# A nanobody against a bacterial peptide methionine sulfoxide reductase

The starting design is a 115-residue nanobody that sits against a largely helical face of a bacterial peptide methionine sulfoxide reductase, using both its CDR loops and its framework. All structures and outcomes here come from computational prediction, not from measurement.

Target sequence: MASGPKPQYLLRLDELTDGYSVVLYGNKKWGATKTTFTGGRSTKFYAEALDGSDFISLNLYRTRNGPKLKPCEMPAEKVIDFLKNYICFDQP

Starting nanobody: QVQLQESGGGLVQAGGSLRLSCAVSGITISIYPLYWYRQAPGKQRELVAIINTQGLISYADSAKGRFTISRDNTKNTVYLQMDNLKPEDTAVYYCNASYLYDDYWGQGTQVTVSS

The two are predicted to dock like this:
């Protein structure tokens, strides 16, 4: 087994540019904002469907004991599904 | 027991084409987001293409207009058609099926593009 790559959902979070971007998820456009703090040890991620129907909120902390995913009053599965399924919206 | 097996890599001249296949057993691919990643020597692994559970597709900038991800649910197989290949596409290509806490990777297939 190769030495531990990060969980795939963390790769997906890292693939998103810091700041605001538009992504596709669930056949809808979502406004997504990623902000990193403390040299990358803390990340805040918030996304809202542009039709107002739903949102995603989480913090990620990179600690000595590994990453700690902290959804904001929602199940971890909800935020992980978003991270694995979002598609970058390419704008000309 | 989940297995992902890539095939279709090899040596090809610049401007040529290859079709990669990833045969999957132990899970049903229709309910998983599916990905191709690649890693060149001395470089970081990078995303190439994704097809999500809703059938939406995205490509890395380096792949747009040249590569096509697809799947065949009846054969439980995901594909990457690579056209107009360039030497910078040389890498080990990995398929990945990842859903919630499940994270399945193939062993990779080498693609080498000569000038």
């Amino acid at each position: 087994m190769a030495s531990g790559p990060k969980p795939q959902y963390l790769l997906r979070l890292d693939e998103l540019t810091d700041g605001y971007s538009v992504v596709l998820y669930g056949n809808k456009k979502w406004g997504a904002t990623k902000t990193t703090f403390t040299g990358g040890r803390s990340t805040k991620f918030y996304a809202e469907a542009l039709d107002g129907s739903d949102f995603i909120s989480l913090n990620l902390y990179r600690t000595r004991n590994g990453p700690k995913l902290k959804p904001c009053e929602m199940p971890a599965e909800k935020v992980i599904d978003f991270l694995k399924n979002y598609i970058c919206f390419d704008q000309p | 027991q989940v297995q992902l097996q890539e095939s279709g890599g090899g040596l090809v001249q610049a401007g040529g084409s290859l079709r990669l296949s990833c045969a999957v057993s132990g899970i049903t691919i229709s309910i998983y987001p599916l990905y191709w990643y690649r890693q060149a020597p001395g470089k970081q692994r990078e995303l190439v293409a994704i097809i999500n559970t809703q059938g939406l597709i995205s490509y890395a900038d380096s792949a747009k207009g040249r590569f096509t991800i697809s799947r065949d649910n009846t054969k439980n197989t995901v594909y990457l058609q690579m056209d107009n290949l360039k030497p910078e596409d040389t890498a080990v290509y990995y398929c990945n099926a990842s859903y919630l806490y499940d994270d399945y990777w193939g062993q990779g297939t080498q693609v080498t593009v000569s000038s």

Numbering runs sequentially along each chain, with no antibody scheme. The binder's framework residues Tyr37, Leu47 and Trp105, with Tyr35 of CDR1, cover the target helix bearing Gln8, Leu11 and Glu15. CDR3 reaches from the target's Gln8 to a second helix bearing Glu77, Ile80 and Lys84. CDR2 meets the target's Asn85 and Ile87 and the loop around Asn27.

Each variant is built on the template, meaning the best design so far, and compared with it.

## 1. Tyr35 to Asn, Ile50 to Gly, Ile57 to Val

Engineered into the template, Tyr35 to Asn, Ile50 to Gly and Ile57 to Val are predicted to loosen binding greatly, leaving no reliable pose. In the template, Tyr35 lies against the target's Gln8 and hydrogen-bonds to its Lys84 backbone. Ile50 rests on the target's Ile87, which Ile57 only grazes. Shortening all three probably removes both polar reach and hydrophobic cover, though their shares cannot be separated.

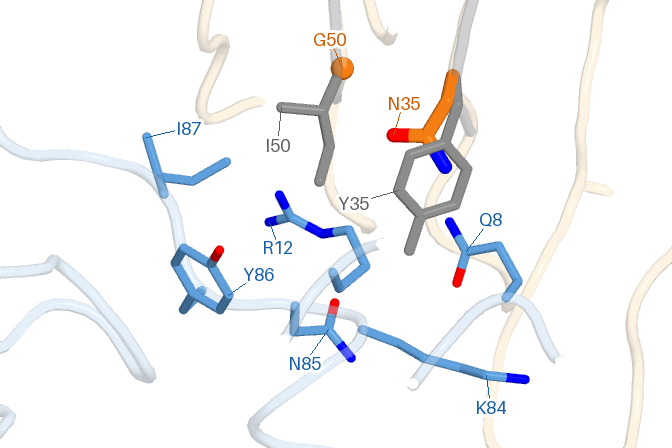
Tyr35 to Asn and Ile50 to Gly, overlaid on the earlier pose near the target's Gln8, Lys84 and Ile87, with old side chains gray, new ones orange and target residues blue. These views use one predicted model apiece and draw its polar contacts as dashes; only those that persist from model to model count as bonds in the text.

## 2. Pro33 to Tyr, Tyr35 to Ile, Leu56 to Ile

In terms of predicted binding, Pro33 to Tyr, Tyr35 to Ile and Leu56 to Ile are a large step backward, with no dependable placement. Isoleucine cannot make Tyr35's side-chain hydrogen bond, and a tyrosine may crowd the spot where Pro33 meets the target's Asn85. Leu56 is only a peripheral contact, but any of the three could contribute.

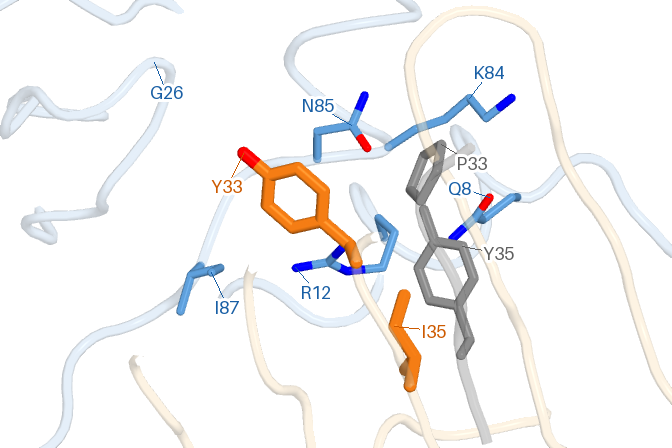
Pro33 to Tyr and Tyr35 to Ile, with the target's Gln8, Lys84 and Asn85.

## 3. Thr53 to Leu

With Thr53 to Leu, the modelled association seems to deteriorate sharply, and no convincing pose emerges. Thr53 hydrogen-bonds to the target's Asn85 through both backbone and side chain. Leucine has no hydroxyl, which may matter in this template, but without a pose the cause stays uncertain.

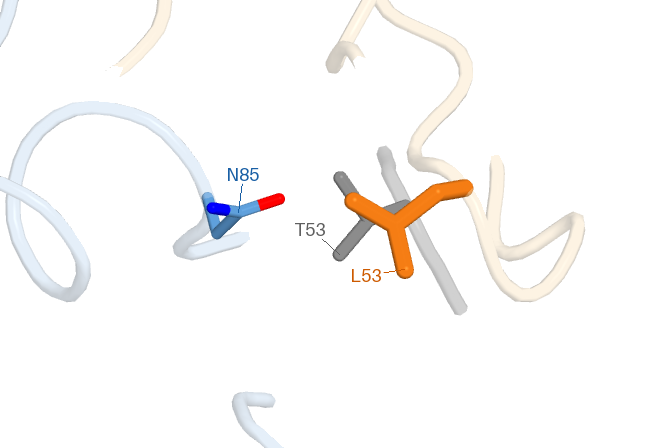
Thr53 to Leu, overlaid on the earlier pose beside the target's Asn85.

## 4. Tyr99 to Lys

Grafting Tyr99 to Lys onto the template improves its predicted grip on the target. Tyr99 brushes the target's Asp81 and Lys84, and the lysine brushes only Lys84. The gains appear next door, where the binder's Leu100 now leans on the target's Asp81 and Tyr101 hydrogen-bonds to its Glu77. CDR3 may settle better without the ring, or a positive charge may suit these nearby acids. This variant becomes the template.

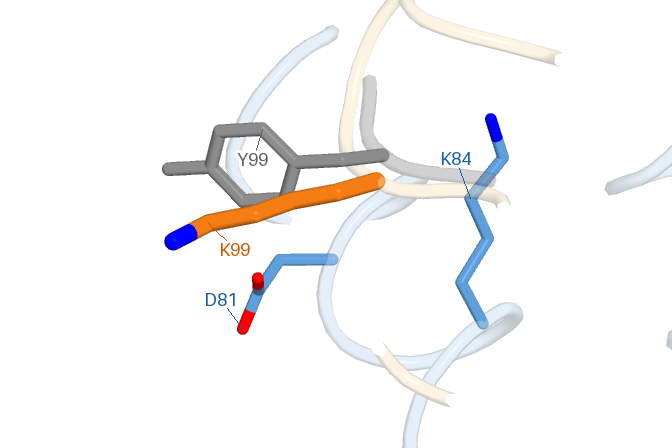
Tyr99 to Lys, with the target's Asp81 and Lys84.

## 5. Pro33 to Leu, Thr53 to Val, Ile57 to Leu

Introduced together, Pro33 to Leu, Thr53 to Val and Ile57 to Leu are expected to weaken binding severely, and the complex cannot be placed reliably. All three original residues make only glancing contact in this template, around the target's Lys84, Asn85 and Ile87, so lost contacts explain little. A larger residue at 33 or a shift in loop shape could be responsible.

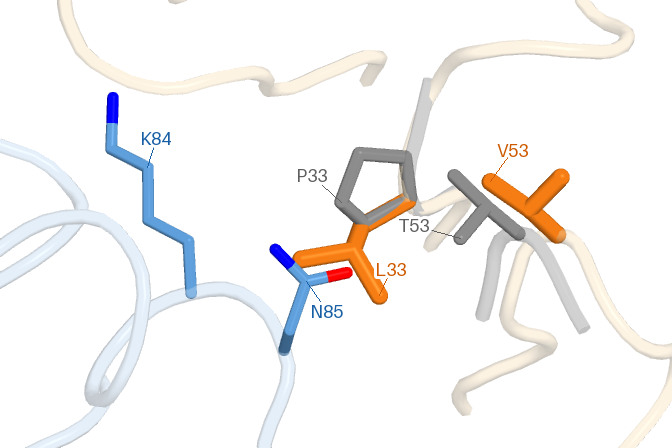
Pro33 to Leu and Thr53 to Val, overlaid on the earlier pose near the target's Lys84 and Asn85.

## 6. Asp103 to His

For predicted binding, Asp103 to His is a major setback, yielding no trustworthy pose. Asp103 sits against the target's Gln8 and hydrogen-bonds to its backbone, with the target's Lys84 nearby. A small carboxylate suits a backbone amide and a neighboring lysine, whereas a bulkier, mostly neutral ring probably serves neither well.

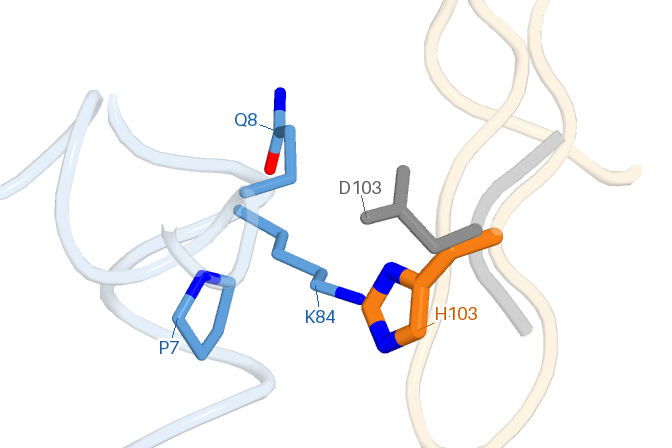
Asp103 to His, overlaid on the earlier pose with the target's Pro7, Gln8 and Lys84.

## 7. Leu100 to Tyr

With Leu100 to Tyr, the computed association appears to fall apart, leaving no credible pose. Leu100 lies across the target's Glu77 and Asp81 while its backbone hydrogen-bonds to Lys84. A long, rigid aromatic side chain may not fit against this helix without displacing that backbone.

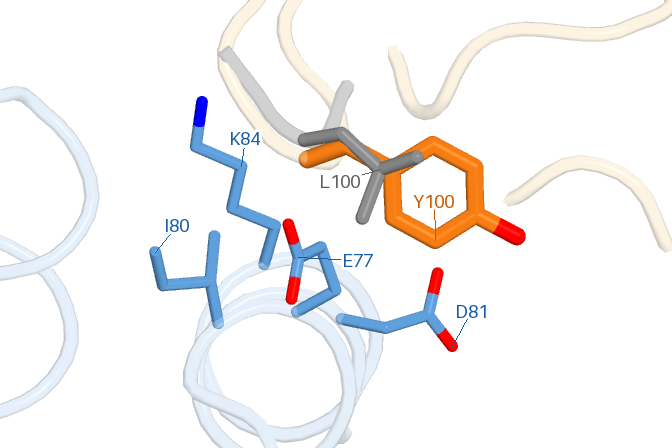
Leu100 to Tyr, overlaid on the earlier pose with the target's Glu77, Ile80, Asp81 and Lys84.

## 8. Pro33 to Ala, Gln54 to Asp

Grafting Pro33 to Ala and Gln54 to Asp onto the template strengthens its modelled hold. Alanine skims the target's Lys84 and Asn85 as proline did, and Asp54 keeps a faint contact with its Gly26 while leaving Asn27.

The larger differences lie elsewhere. The binder's Asn52 now presses on the target's Asn85, and the Thr53 backbone hydrogen-bonds to it. At the target's Gln8, Tyr35 gains a hydrogen bond, while Asn96 loses one and Ser98 loses its packing. The smaller residues may let CDR2 seat more closely, though neither can be credited alone. Both are carried forward.

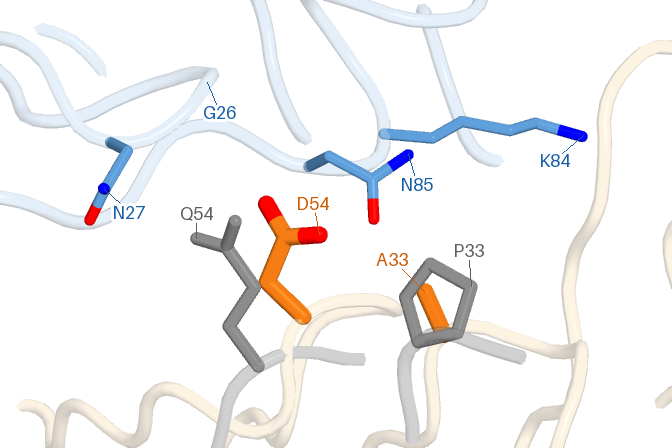
Pro33 to Ala and Gln54 to Asp, with the target's Gly26, Asn27, Lys84 and Asn85.

## 9. Leu56 to Val

Built into the template, Leu56 to Val is predicted to loosen binding greatly. Valine actually packs against the target's Ile87, which leucine only grazes, but the distant hydrogen bond from the binder's Tyr101 to the target's Glu77 disappears. These contacts do not readily explain so large a drop.

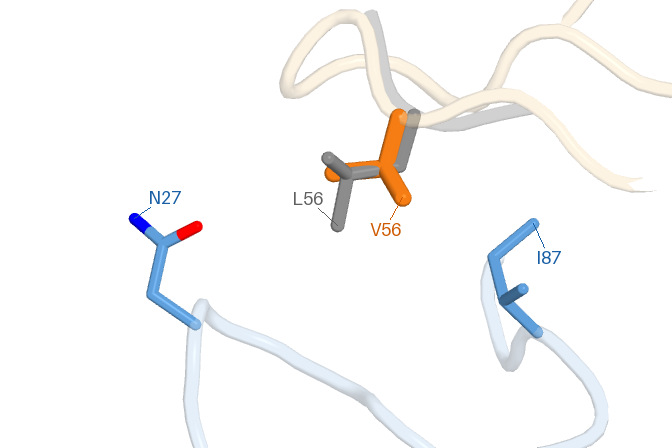
Leu56 to Val, with the target's Asn27 and Ile87.

## 10. Thr53 to Leu, Ser58 to Gly, Asn96 to Thr

In terms of predicted binding, Thr53 to Leu, Ser58 to Gly and Asn96 to Thr improve on the template. Leu53 loses the side-chain hydrogen bond to the target's Asn85 but keeps the backbone bond and the packing. Gly58 draws back from the target's Ile87, and Thr96, like the asparagine, hardly meets its Gln8.

Elsewhere, the binder's Tyr37 gains packing against the target's Gln8 and Glu15, and Ser98 against Gln8. Hydrogen bonds from Tyr35 to Gln8 and from the Asp102 backbone to the target's Lys84 are lost.

The same leucine fared very poorly in variant 3, so its effect seems to depend on the surrounding sequence, and the threonine hydroxyl is dispensable here. All three changes enter the template, with no way to apportion the gain.

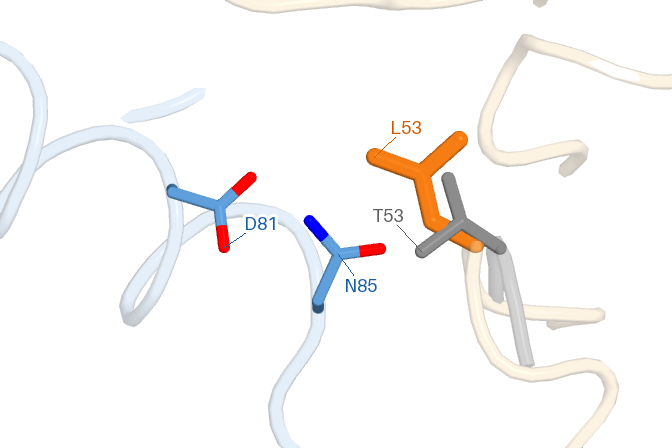
Thr53 to Leu, with the target's Asp81 and Asn85.

## 11. Leu56 to His

With Leu56 to His, the predicted association seems to hold. Histidine turns glancing contacts into packing against the target's Leu24 and Asn27, and adds a hydrogen bond to Asn27. At this edge of the interface, the new bond may merely replace one to water. The template keeps leucine.

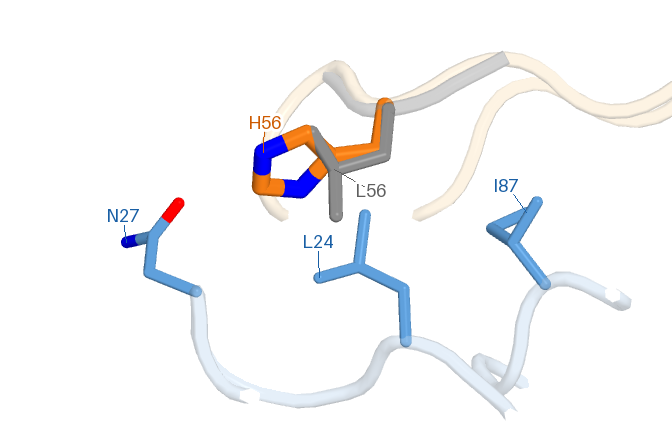
Leu56 to His, with the target's Leu24, Asn27 and Ile87.

## 12. Leu53 to Lys

Grafting Leu53 to Lys onto the template tightens its computed grip. Lysine preserves the packing and backbone hydrogen bond at the target's Asn85, then reaches on to lie against its Asp81 and form a salt bridge. The aliphatic stem apparently does leucine's job while the charged tip adds an interaction, and this is the only change in the variant. Lys53 is carried forward.

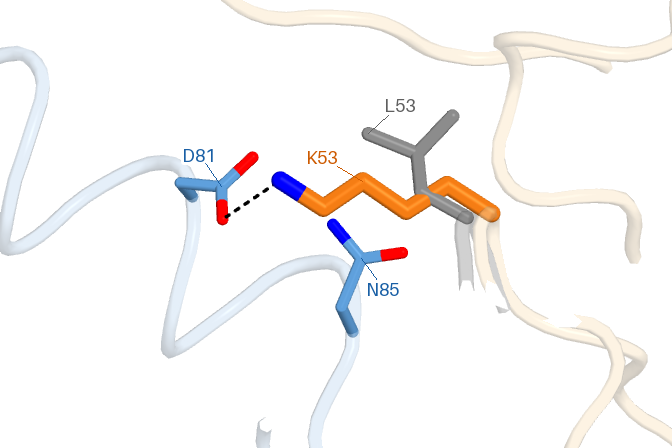
Leu53 to Lys, with the target's Asp81 and Asn85.

## 13. Tyr101 to Ser

Engineered into the template, Tyr101 to Ser is predicted to preserve binding. Tyrosine covers the target's Glu77 and Ile80 and hydrogen-bonds to Glu77, while serine only brushes its Lys84. The ring's contacts therefore seem less important than they look in this template, which nonetheless retains Tyr101.

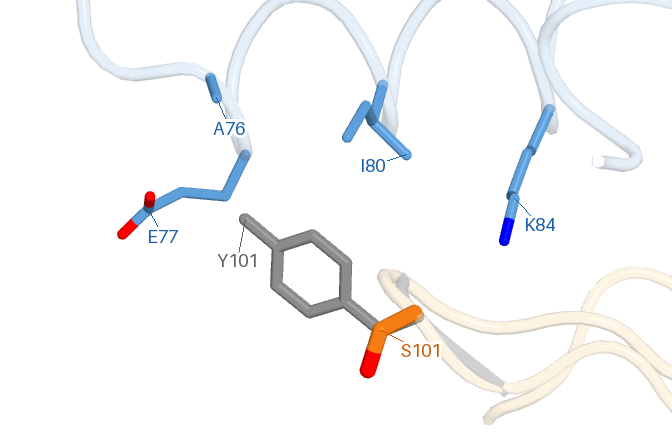
Tyr101 to Ser, with the target's Glu77, Ile80 and Lys84.

## 14. Asp102 to Gly

For modelled binding, Asp102 to Gly is neither a gain nor a loss. Both residues have only marginal contact with the target's Lys84. The binder's Lys99 backbone gains a hydrogen bond to that lysine, and Leu100 takes over from Tyr101 against the target's Ile80, suggesting a roughly even trade within the loop. Asp102 stays.

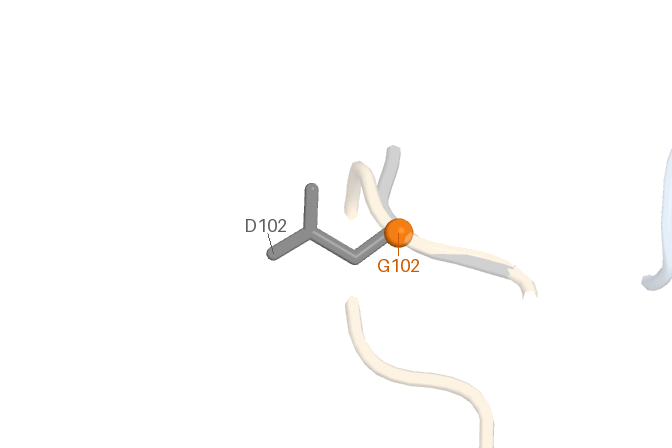
Asp102 to Gly, with no target residue near enough to be drawn.

## 15. Asn52 to His, Lys99 to Asp, Asp103 to Gly

With Asn52 to His, Lys99 to Asp and Asp103 to Gly, the predicted association seems to deteriorate drastically, and no reliable pose remains. Asn52 hydrogen-bonds to the target's Asn85 backbone and nestles against Asn85 and Ile87, where histidine may be too large. Glycine removes Asp103's hydrogen bond to the target's Gln8 and the salt bridge it makes to Lys84 in this template. Asp99 also brings negative charge toward an acidic stretch of helix. Any of these could account for the loss.

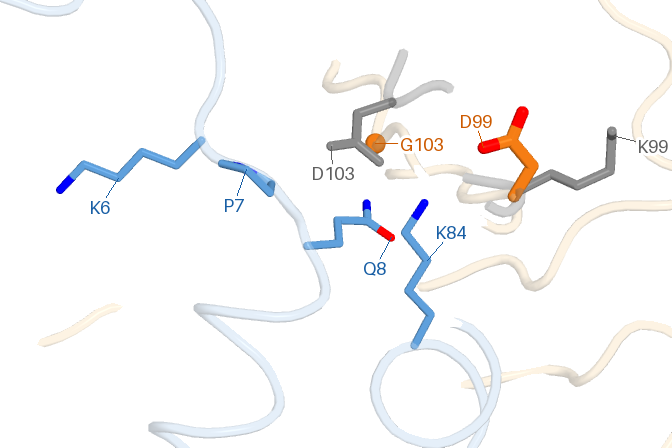
Asp103 to Gly and Lys99 to Asp, with the target's Pro7, Gln8 and Lys84.

## 16. Asp103 to Glu

Grafting Asp103 to Glu onto the template loosens its predicted grip. Glutamate keeps the packing and backbone hydrogen bond at the target's Gln8 and adds contact with its Pro7, while the binder's Tyr37 picks up the target's Leu11. However, the salt bridge to Lys84 is lost. One extra methylene apparently keeps the carboxylate from serving both partners, so the template retains aspartate.

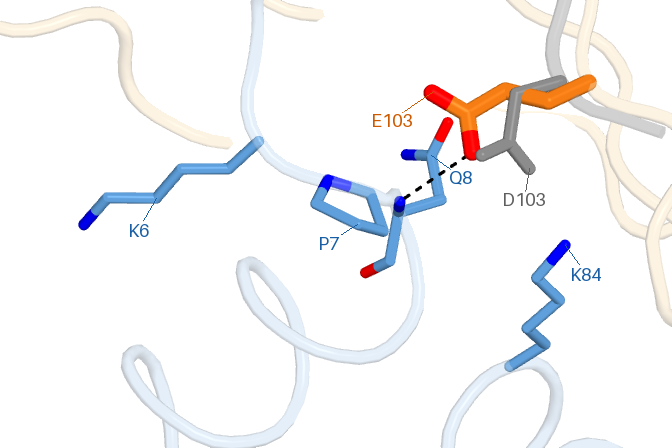
Asp103 to Glu, with the target's Pro7, Gln8 and Lys84.

## What this target wants from a binder

The best design is variant 12: QVQLQESGGGLVQAGGSLRLSCAVSGITISIYALYWYRQAPGKQRELVAIINKDGLIGYADSAKGRFTISRDNTKNTVYLQMDNLKPEDTAVYYCTASKLYDDYWGQGTQVTVSS

Relative to the start, it carries Pro33 to Ala, Thr53 to Lys, Gln54 to Asp, Ser58 to Gly, Asn96 to Thr and Tyr99 to Lys. Its interface is modelled with confidence, and its predicted binding is far better.

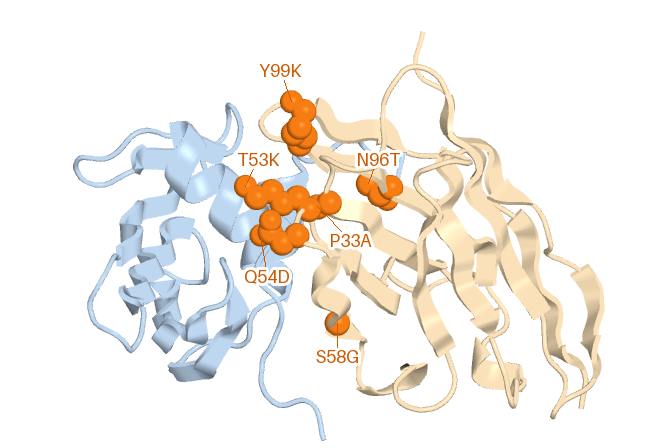
The final complex, with the target pale blue, the binder pale orange and side chains that differ from the start as orange spheres.

The predictions favor a binder that ties the target's Gln8 to its Lys84 and Asn85. Tyr35, Ser98 and Asp103 each contact both Gln8 and Lys84, and position 103 does best as a short acid. In CDR2, a compact Asn52 bonds to the target's Asn85 backbone, while a long, positive Lys53 reaches its Asp81. Leucine suits position 100, and lysine outperforms tyrosine at 99.

Around this core, the binder's Ile50 covers the target's Ile87, Tyr37 bonds to Gln8 and Glu15, Leu47 rests on Glu15, and Trp105 covers Leu11. None of these four was changed alone, so their value is inferred mainly from the modelled structure. Positions 101 and 102 each tolerate a much smaller residue, and 56 accepts histidine.

The predictions argue against histidine or glutamate at 103, tyrosine at 100 and valine at 56. Replacing Tyr35 or Asn52, or enlarging residue 33, also looks risky, although those changes were only tried in combinations.